# Designing a minibinder for a Rhizobium RES domain protein

The target is a RES domain-containing protein from Rhizobium.

Target sequence: MLDWDFTGLSADEARGFRQAIEVGDDLHWRFRERSTDFIVRNCAKLAEVDRLESYWLSTYLHTSHFEHIGFDNLKAVFDACDRTKLQERSVPVSNGISTERISLFRGCAGPVHTRGMSWTTSLDKAIYYATWHKEWHLEDGQPGEVAVYASTVCLSDVYCRLDHNEDEFLVVSENMWRIEVPAAEFRLDRRRH

Starting binder: SEEEEKEELAKFILQQLLEYAKKHGNEDLYKAVKKELKSEDFSDGKKKVGGFIIDLEKIKFED

Here is the predicted structure of the unmutated complex.
């Protein structure tokens, strides 16, 4: 058995994680936000037992934000993943063209969510996600603080594309440009139409 | 070059904004974006179109 890092977990929680890993159970559905912290602490060991990519993608898919671990830890987990294994569990990024570039958007209720991994080719989706974050994470806020960022990245820098949304690219970009979206585009009735 | 990348990104953003305006039936935005695309003026700074502000200066991270 690997010597797992159970820092911050009770003895009962540590037993639960050990049991889940032993039988190959998903971590997110049993442990929710604690699965994120566990994976950050144990990503190298999870890679050794060939569980990192599946556990991380499941956890990432069901987590709305990563403020509590920070961007550096978020990136470190992706860097510990084998990209081939990530892409086998997701939509293929490309057919091996490493010099091909793609332009992407990221919608956020800035500046709180400015740095992240999820990008889309669709400006409309980025505006929708920024609107959604503003409405549901800052419920009392006014719709005037929606922000969208644009970037161009090499496809070879993309970690993977998610199965549930072919428009979503998981990538780090340190070169981004801001698009200020007017308040009128923050529409309360978008769901009705 | 850096200027070519900026111009290419600005054109991409304006093209996506044109599609956005069309999808949402925003004729005023559509006309404004179309005018900006035809002008081909992608000098440094901010480009204001239909209430959107496209900042052509790279973001600097605080942390």

All structures and outcomes here are computed, not measured, with each change judged by how a prediction rates the interface.

## The binder's second strand and tail

Trial 1 applies F12I/I53P/E57R/F61K to the starting binder, our first reference; throughout, residues numbered up to 63 are the binder's and higher ones the target's. Helical Phe12 rests on Ser103 and Phe105, and Ile53, in the second strand, pairs backbones with Glu180. In the tail, Glu57 grazes Trp177 and Phe61 lies against Arg115, Glu174 and Met176.

The modelled interface deteriorates. Arg57 gains a salt bridge to Glu180, but Ile12 loses Phe105, Lys61 makes little contact, and Pro53, lacking an amide hydrogen, gives up the pairing. These losses probably outweigh the gain.

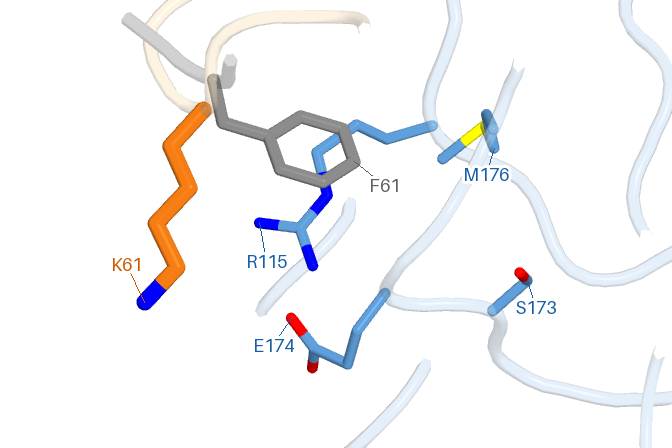
F61K near the target's Arg115, Glu174 and Met176, with the old side chain gray, the new one orange and target residues blue. Here and below, any dashes link polar atoms that lie close in one sampled model; the description keeps to bonds found in a majority of the models.

Trial 2 is L17K/F61L. Leu17 sits in the helix against Leu123, and Phe61 covers the patch around Met176. Predicted binding is weaker. Both new residues keep those neighbours, and Lys17 hydrogen-bonds to the backbone of Glu180, but the unchanged Phe52 comes away from Val181, Pro182 and Glu185. Perhaps the lysine disturbs that packing.

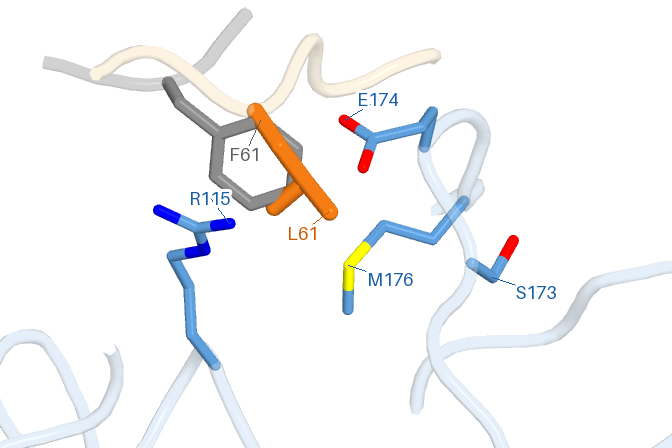
F61L beside the target's Arg115, Glu174 and Met176.

Trial 3, G50S/G51M/F52L/F61Q, alters loop glycines that skim Pro182, the adjoining Phe52 on Val181, Pro182 and Glu185, and Phe61 in the tail. Predicted affinity decreases sharply. The binder finds no reliable placement, so the cause is unclear, although losing both aromatic rings is a plausible one.

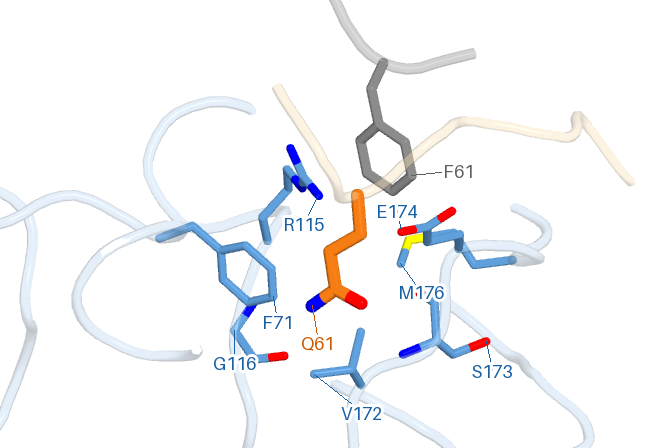
F61Q overlaid on the earlier pose, near the target's Arg115, Glu174 and Met176.

In trial 4 we have Q16Y/L56V/E57A/I59L. Gln16 touches Phe105 and Leu123, while Leu56 hydrogen-bonds to Trp177 and Glu57 brushes it. Ile59 nestles among Tyr149, Met176 and Arg178, pairing backbones with Met176.

This is a much poorer predicted binder. Tyr16 loses Leu123, and Leu59 loses Arg178 and the pairing. Isoleucine's branching favors an extended backbone, which may help align this stretch.

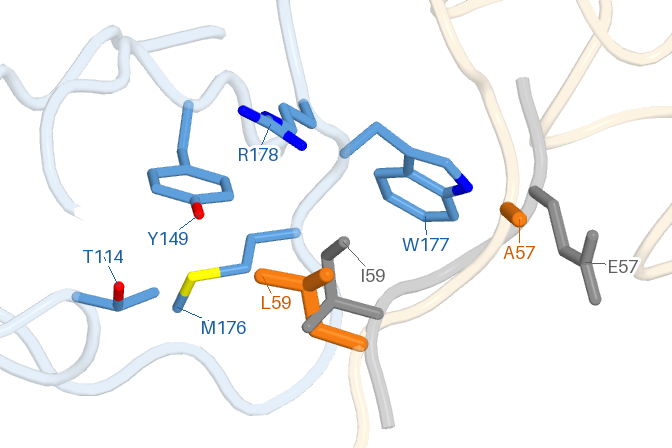
I59L and E57A near the target's Tyr149, Met176, Trp177 and Arg178.

Trial 5 combines F12H/L17N/F52P/E57Q. The first three positions lie on Phe105, Leu123 and Val181 respectively, and Glu57 hardly meets the target. By the score, the variant is far inferior. No trustworthy pose emerges; polar groups at nonpolar sites and a proline in the strand could each contribute.

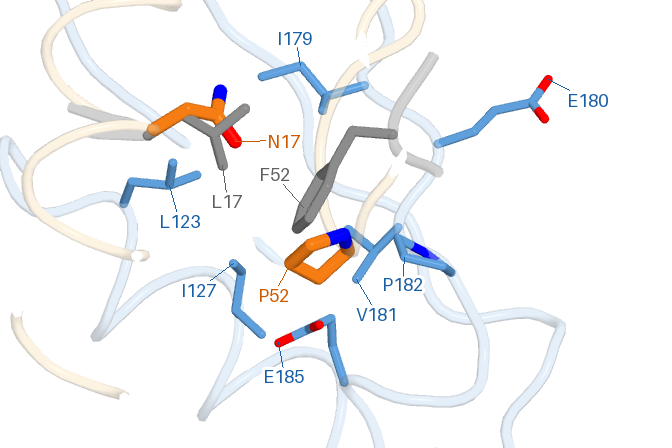
F52P and L17N overlaid on the earlier pose, near the target's Leu123, Val181 and Pro182.

## Around the target's Glu180 and Pro182

Trial 6 is E8I/I53A. Glu8, in the helix, has no steady partner, while Ile53 both packs and pairs with Glu180. The modelled interface improves, and this design becomes the reference, carrying both replacements forward.

Ala53 preserves the contacts with Glu180, so a large side chain seems unnecessary there. Ile8 has no steady partner either, though neighbouring Leu9 now reaches Ser151. Some tail contacts even disappear, leaving the gain without a clear explanation.

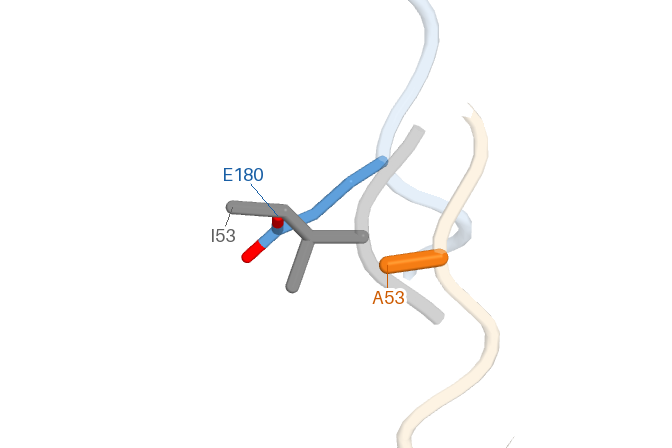
I53A beside the target's Glu180.

For trial 7, the replacements are L17M/F52L/D55I/L56A. Leu17 meets Leu123, Phe52 spans Val181, Pro182 and Glu185, Asp55 grazes Arg178, and Leu56 holds Trp177. Predicted binding is much weaker. Met17 scarcely reaches Leu123, and Leu52 loses Glu185. Ile55 now meets Trp177 and Ala56 pairs with Arg178, suggesting that the strand has slipped.

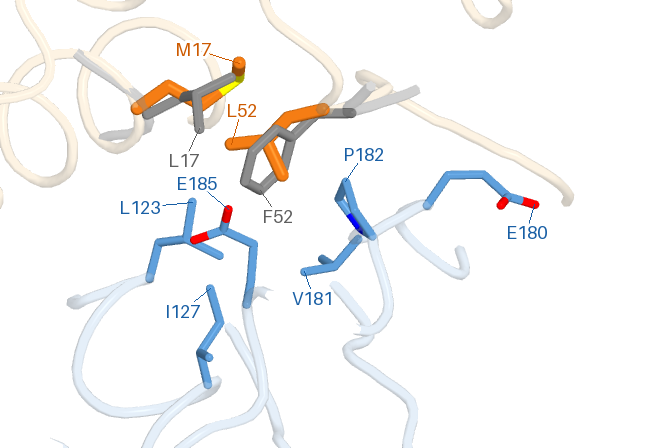
F52L and L17M near the target's Leu123, Val181, Pro182 and Glu185.

Trial 8 brings E5F/Q16F/F52Y/A53N. Glu5 forms a salt bridge with Arg101, Gln16 leans on Phe105, and Phe52 and Ala53 line the stretch from Glu180 to Pro182. Predicted affinity decreases greatly. Without a credible pose we cannot assign the cause, though phenylalanine cannot supply the charge that Arg101 had paired with.

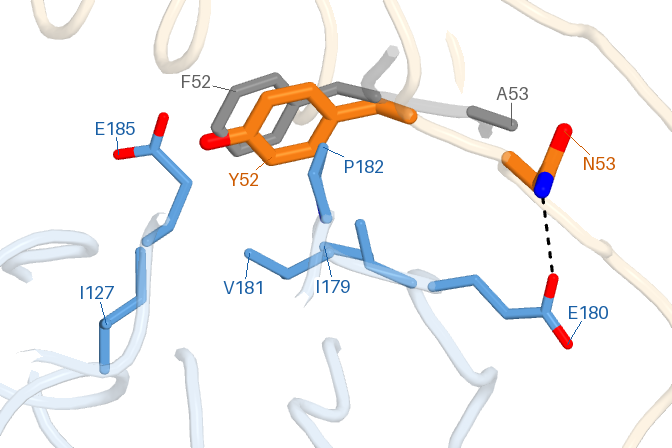
F52Y and A53N near the target's Glu180, Val181, Pro182 and Glu185.

Trial 9 is K6L/K23Y/G50L/F52M. Lys6 skims Trp177, Lys23 makes a salt bridge with Asp124, and Gly50 and Phe52 sit by Pro182. The modelled interface deteriorates badly. Leu6 settles on Trp177, but the salt bridge is gone and neither Leu50 nor Met52 holds the target steadily. Flexible methionine may be a poor substitute for a flat ring.

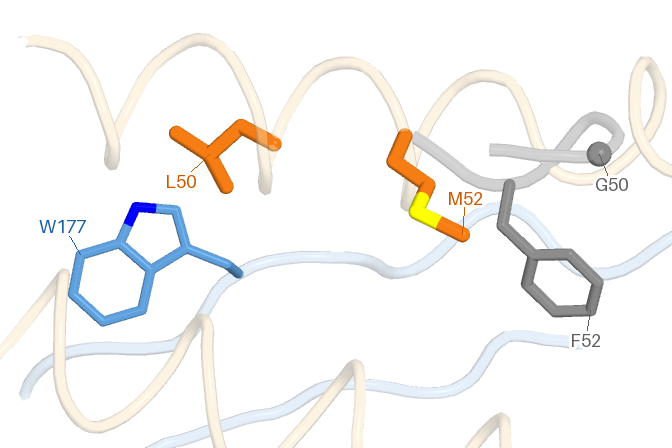
F52M and G50L with the target's Trp177, the old binder overlaid on the new pose.

## The binder's helix and the loops

Trial 10 makes Q16M/H24K/G51V/F61Q. Gln16 contacts Phe105, His24 hydrogen-bonds to Asp124, Gly51 grazes Glu180 and Pro182, and Phe61 covers Thr114, Arg115 and Met176. The result is a far poorer predicted binder. Lys24 gains a salt bridge to Asp124 and Val51 packs against Pro182, but Gln61 keeps only Arg115. Losing nonpolar cover over Met176 may be part of the cost.

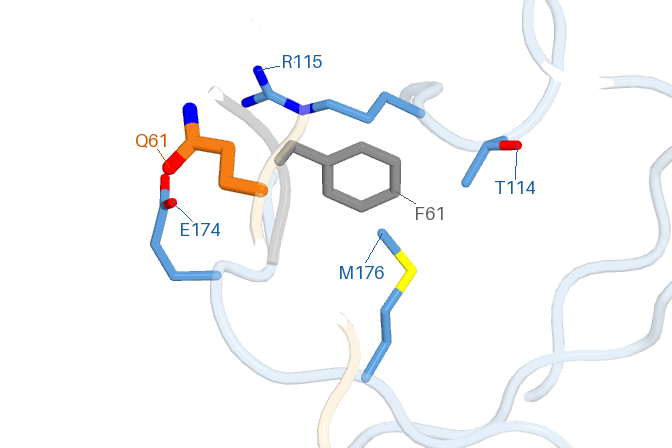
F61Q near the target's Thr114, Arg115 and Met176.

Trial 11 pairs F12Y/G50S. Phe12 now lies across Ser103, Phe105 and Thr121, while Gly50 is just within reach of Pro182. This variant is inferior by the score. Tyr12 retains Ser103 and Phe105 and hydrogen-bonds to the backbone of Thr121, and Ser50 remains peripheral. The contacts don't explain the decline, but an added hydrogen bond evidently guarantees nothing.

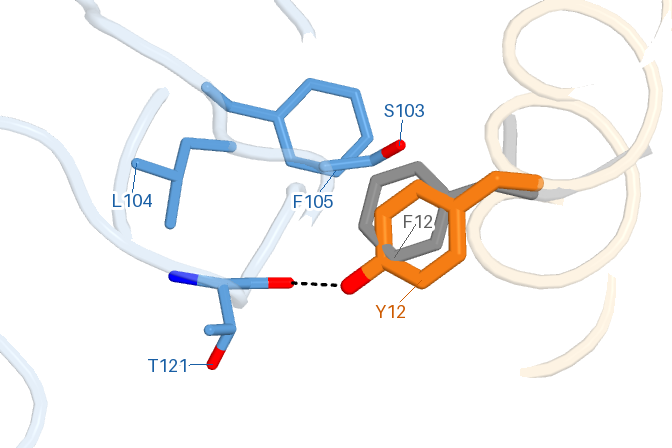
F12Y among the target's Ser103, Phe105 and Thr121.

With trial 12 comes F12G/L56V/F61L/E62D. Phe12 and Phe61 occupy their patches at Phe105 and Met176, Leu56 packs and hydrogen-bonds with Trp177, and Glu62 has no steady contact. Predicted affinity decreases. Gly12 hardly reaches the target, Val56 keeps only the hydrogen bond, and Leu61 only Met176. Thinner packing is the likely reason, and glycine may also loosen the helix.

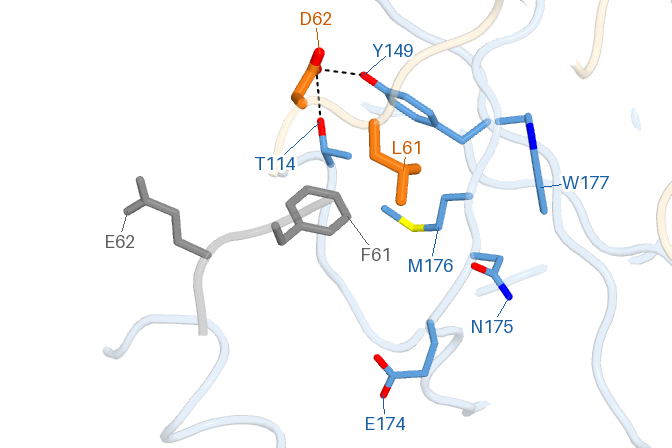
F61L and E62D near the target's Glu174, Met176 and Trp177, the old binder overlaid on the new pose.

## The target's strands around Thr152 and Trp177

Trial 13 is L9V/G51N/A53T/K58P. Helical Leu9 sits on Ala150, Ser151 and Trp177, Gly51 skims Glu180 and Pro182, Ala53 pairs with Glu180, and Lys58 rests on Asn175 and Trp177. Predicted binding is stronger, and all four replacements pass into the new reference.

Val9 adds Thr152, which Glu5 and Ile8 now touch too, and Glu5 hydrogen-bonds to Asn175. The shorter valine may let the helix settle closer. Asn51 packs on Pro182, Thr53 keeps the pairing, and Pro58 stays on Trp177, possibly stiffening the tail. No single replacement can be credited.

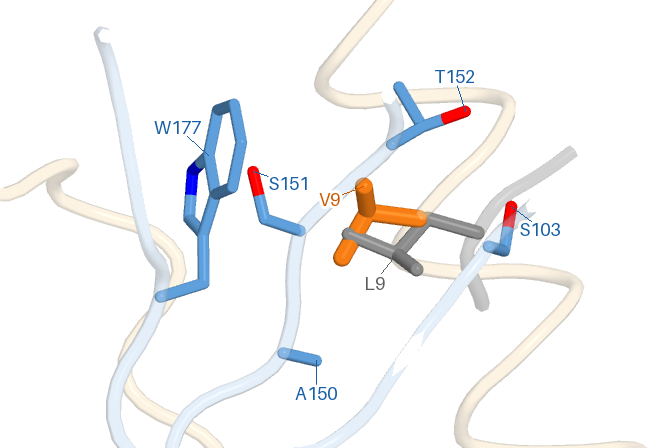
L9V among the target's Ala150, Ser151, Thr152 and Trp177.

Trial 14 applies E5D/K46F/E57D/F61H. Glu5 and Lys46 form salt bridges with Arg101 and Glu180 respectively, Glu57 brushes Trp177, and Phe61 lies on Arg115 and Met176 while pairing backbones with Glu174.

Predicted affinity is essentially unchanged, so the reference stays. Asp5 keeps its salt bridge, Phe46 leaves the target, and His61 keeps the pairing while packing against Phe71, Val172 and Glu174. Preserving an acid and a ring may be enough, although gains and losses could also cancel.

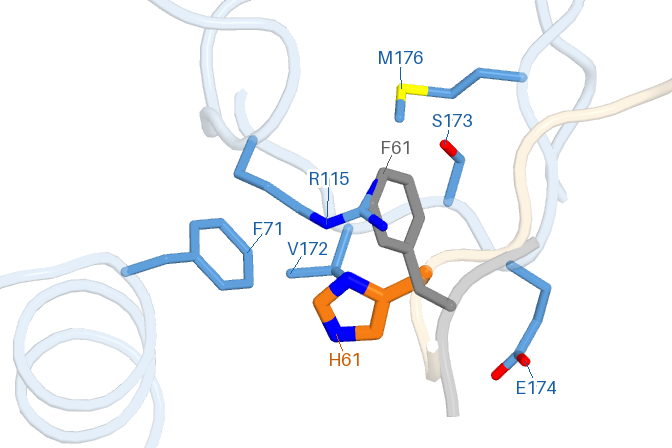
F61H near the target's Phe71, Val172 and Glu174.

Trial 15 is Q16Y/F52N/E57D/I59A. Gln16 meets Phe105, Phe52 covers Val181 and Pro182, Glu57 grazes Trp177, and Ile59 fits among His113, Tyr149 and Met176. The design is far inferior by the score. Its placement is uncertain, but stripping nonpolar bulk from positions 52 and 59 could well loosen both strand and tail.

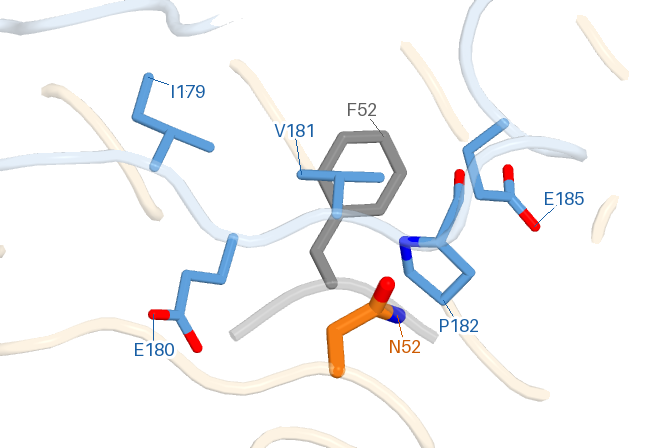
F52N near the target's Val181, Pro182 and Glu185.

In trial 16, F52M/D55K, we change the ring on Val181, Pro182 and Glu185, along with Asp55, whose backbone pairs with Arg178. The modelled interface deteriorates markedly. Lys55 keeps the pairing and adds a salt bridge to Glu180, yet Met52 touches only Val181, and the helix loses some packing at Ala150 and Thr152. As in trial 9, the missing ring is the natural suspect.

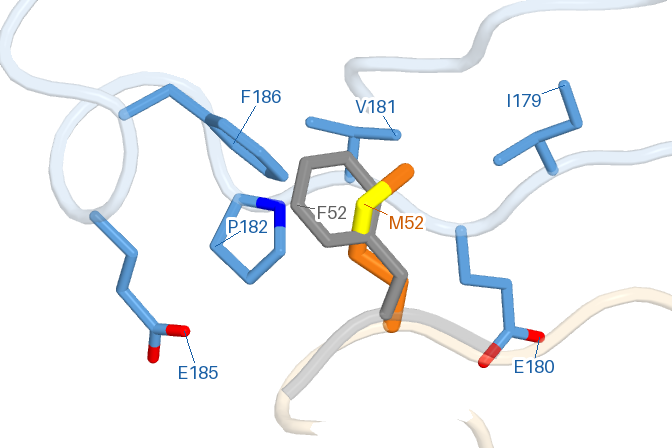
F52M near the target's Val181, Pro182 and Glu185.

Trial 17 makes E5W/F12L in the helix. Glu5 engages Arg101, Thr152 and Asn175, and Phe12 lies along Ser103, Leu104 and Phe105. Predicted binding becomes much weaker. Trp5 touches only Trp177, and Leu12 moves to Thr152. The helix appears to shift once the salt bridge and the phenylalanine are gone.

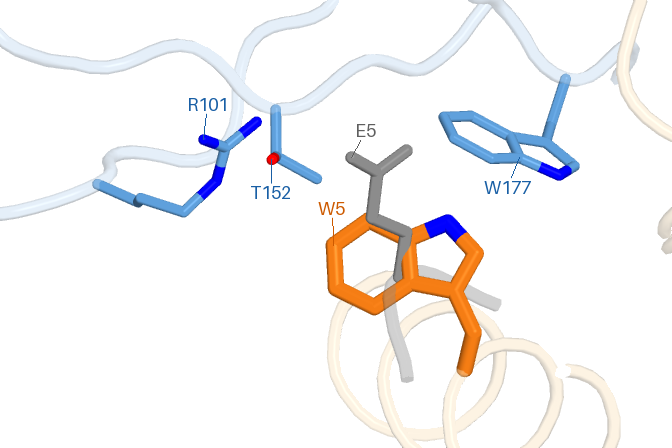
E5W near the target's Arg101, Thr152 and Trp177, the old binder overlaid on the new pose.

Trial 18 is E5Q/V9S/P58I/I59Y. Glu5 pairs with Arg101, Val9 spans Ala150 to Thr152 and Trp177, Pro58 rests on Trp177, and Ile59 meets His113, Tyr149 and Met176. We get a much poorer predicted binder. Neutral Gln5 barely reaches Arg101, Ser9 keeps only Trp177, and Tyr59 loses His113, although Ile58 adds Asn175. A weaker hold at the start of the helix probably contributes.

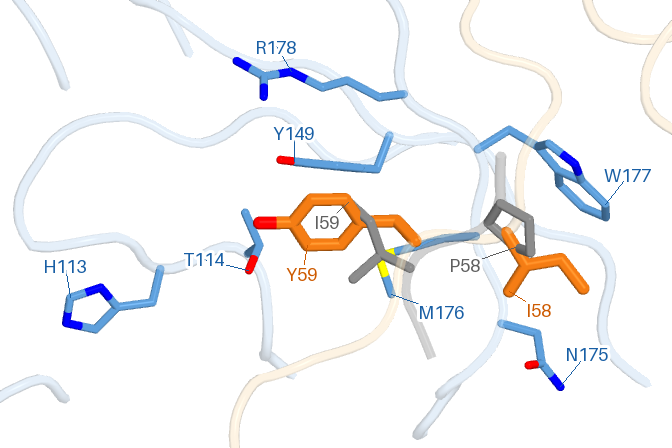
I59Y and P58I near the target's His113, Tyr149, Met176 and Trp177.

## What the target wants

The best design is that of trial 13, carrying E8I/L9V/G51N/I53T/K58P relative to the start. It is a far better predicted binder, and its interface is modelled with confidence.

Final binder: SEEEEKEIVAKFILQQLLEYAKKHGNEDLYKAVKKELKSEDFSDGKKKVGNFTIDLEPIKFED

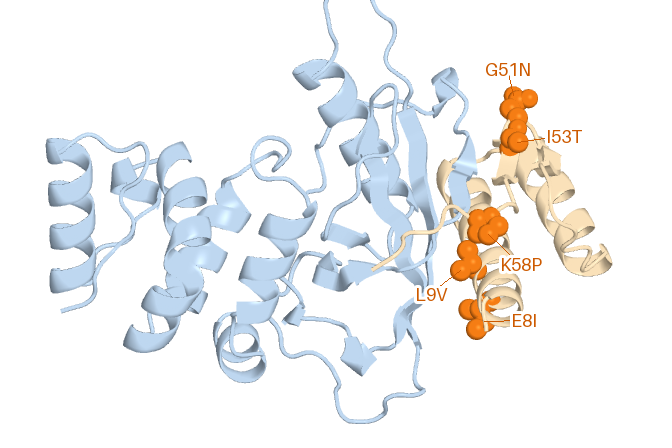
The final complex, with the target pale blue, the binder pale orange and side chains that differ from the start as orange spheres.

Because replacements always came in groups, these preferences are inferences. Along the binder's helix, the predictions favor an acid at position 5 facing Arg101, a compact nonpolar residue at 9 by Thr152 and Trp177, and phenylalanine at 12 on Phe105. They also favor keeping Gln16, Leu17 against Leu123, and Lys23 and His24 beside Asp124. Ile13, on Ala150 and Ile179, and Tyr20, which hydrogen-bonds to Glu185, contribute contacts but are never varied.

In the strand and tail, the clearest preference is phenylalanine at 52 over Val181, Pro182 and Glu185: every variant replacing it is a far poorer predicted binder. Position 53 accepts alanine or threonine with its backbone paired to Glu180. Isoleucine suits position 59 between Tyr149 and Met176, and an aromatic ring suits 61.

The predictions argue against proline in the paired strand, against removing the charge at position 5, and against giving up nonpolar packing for an extra salt bridge or hydrogen bond.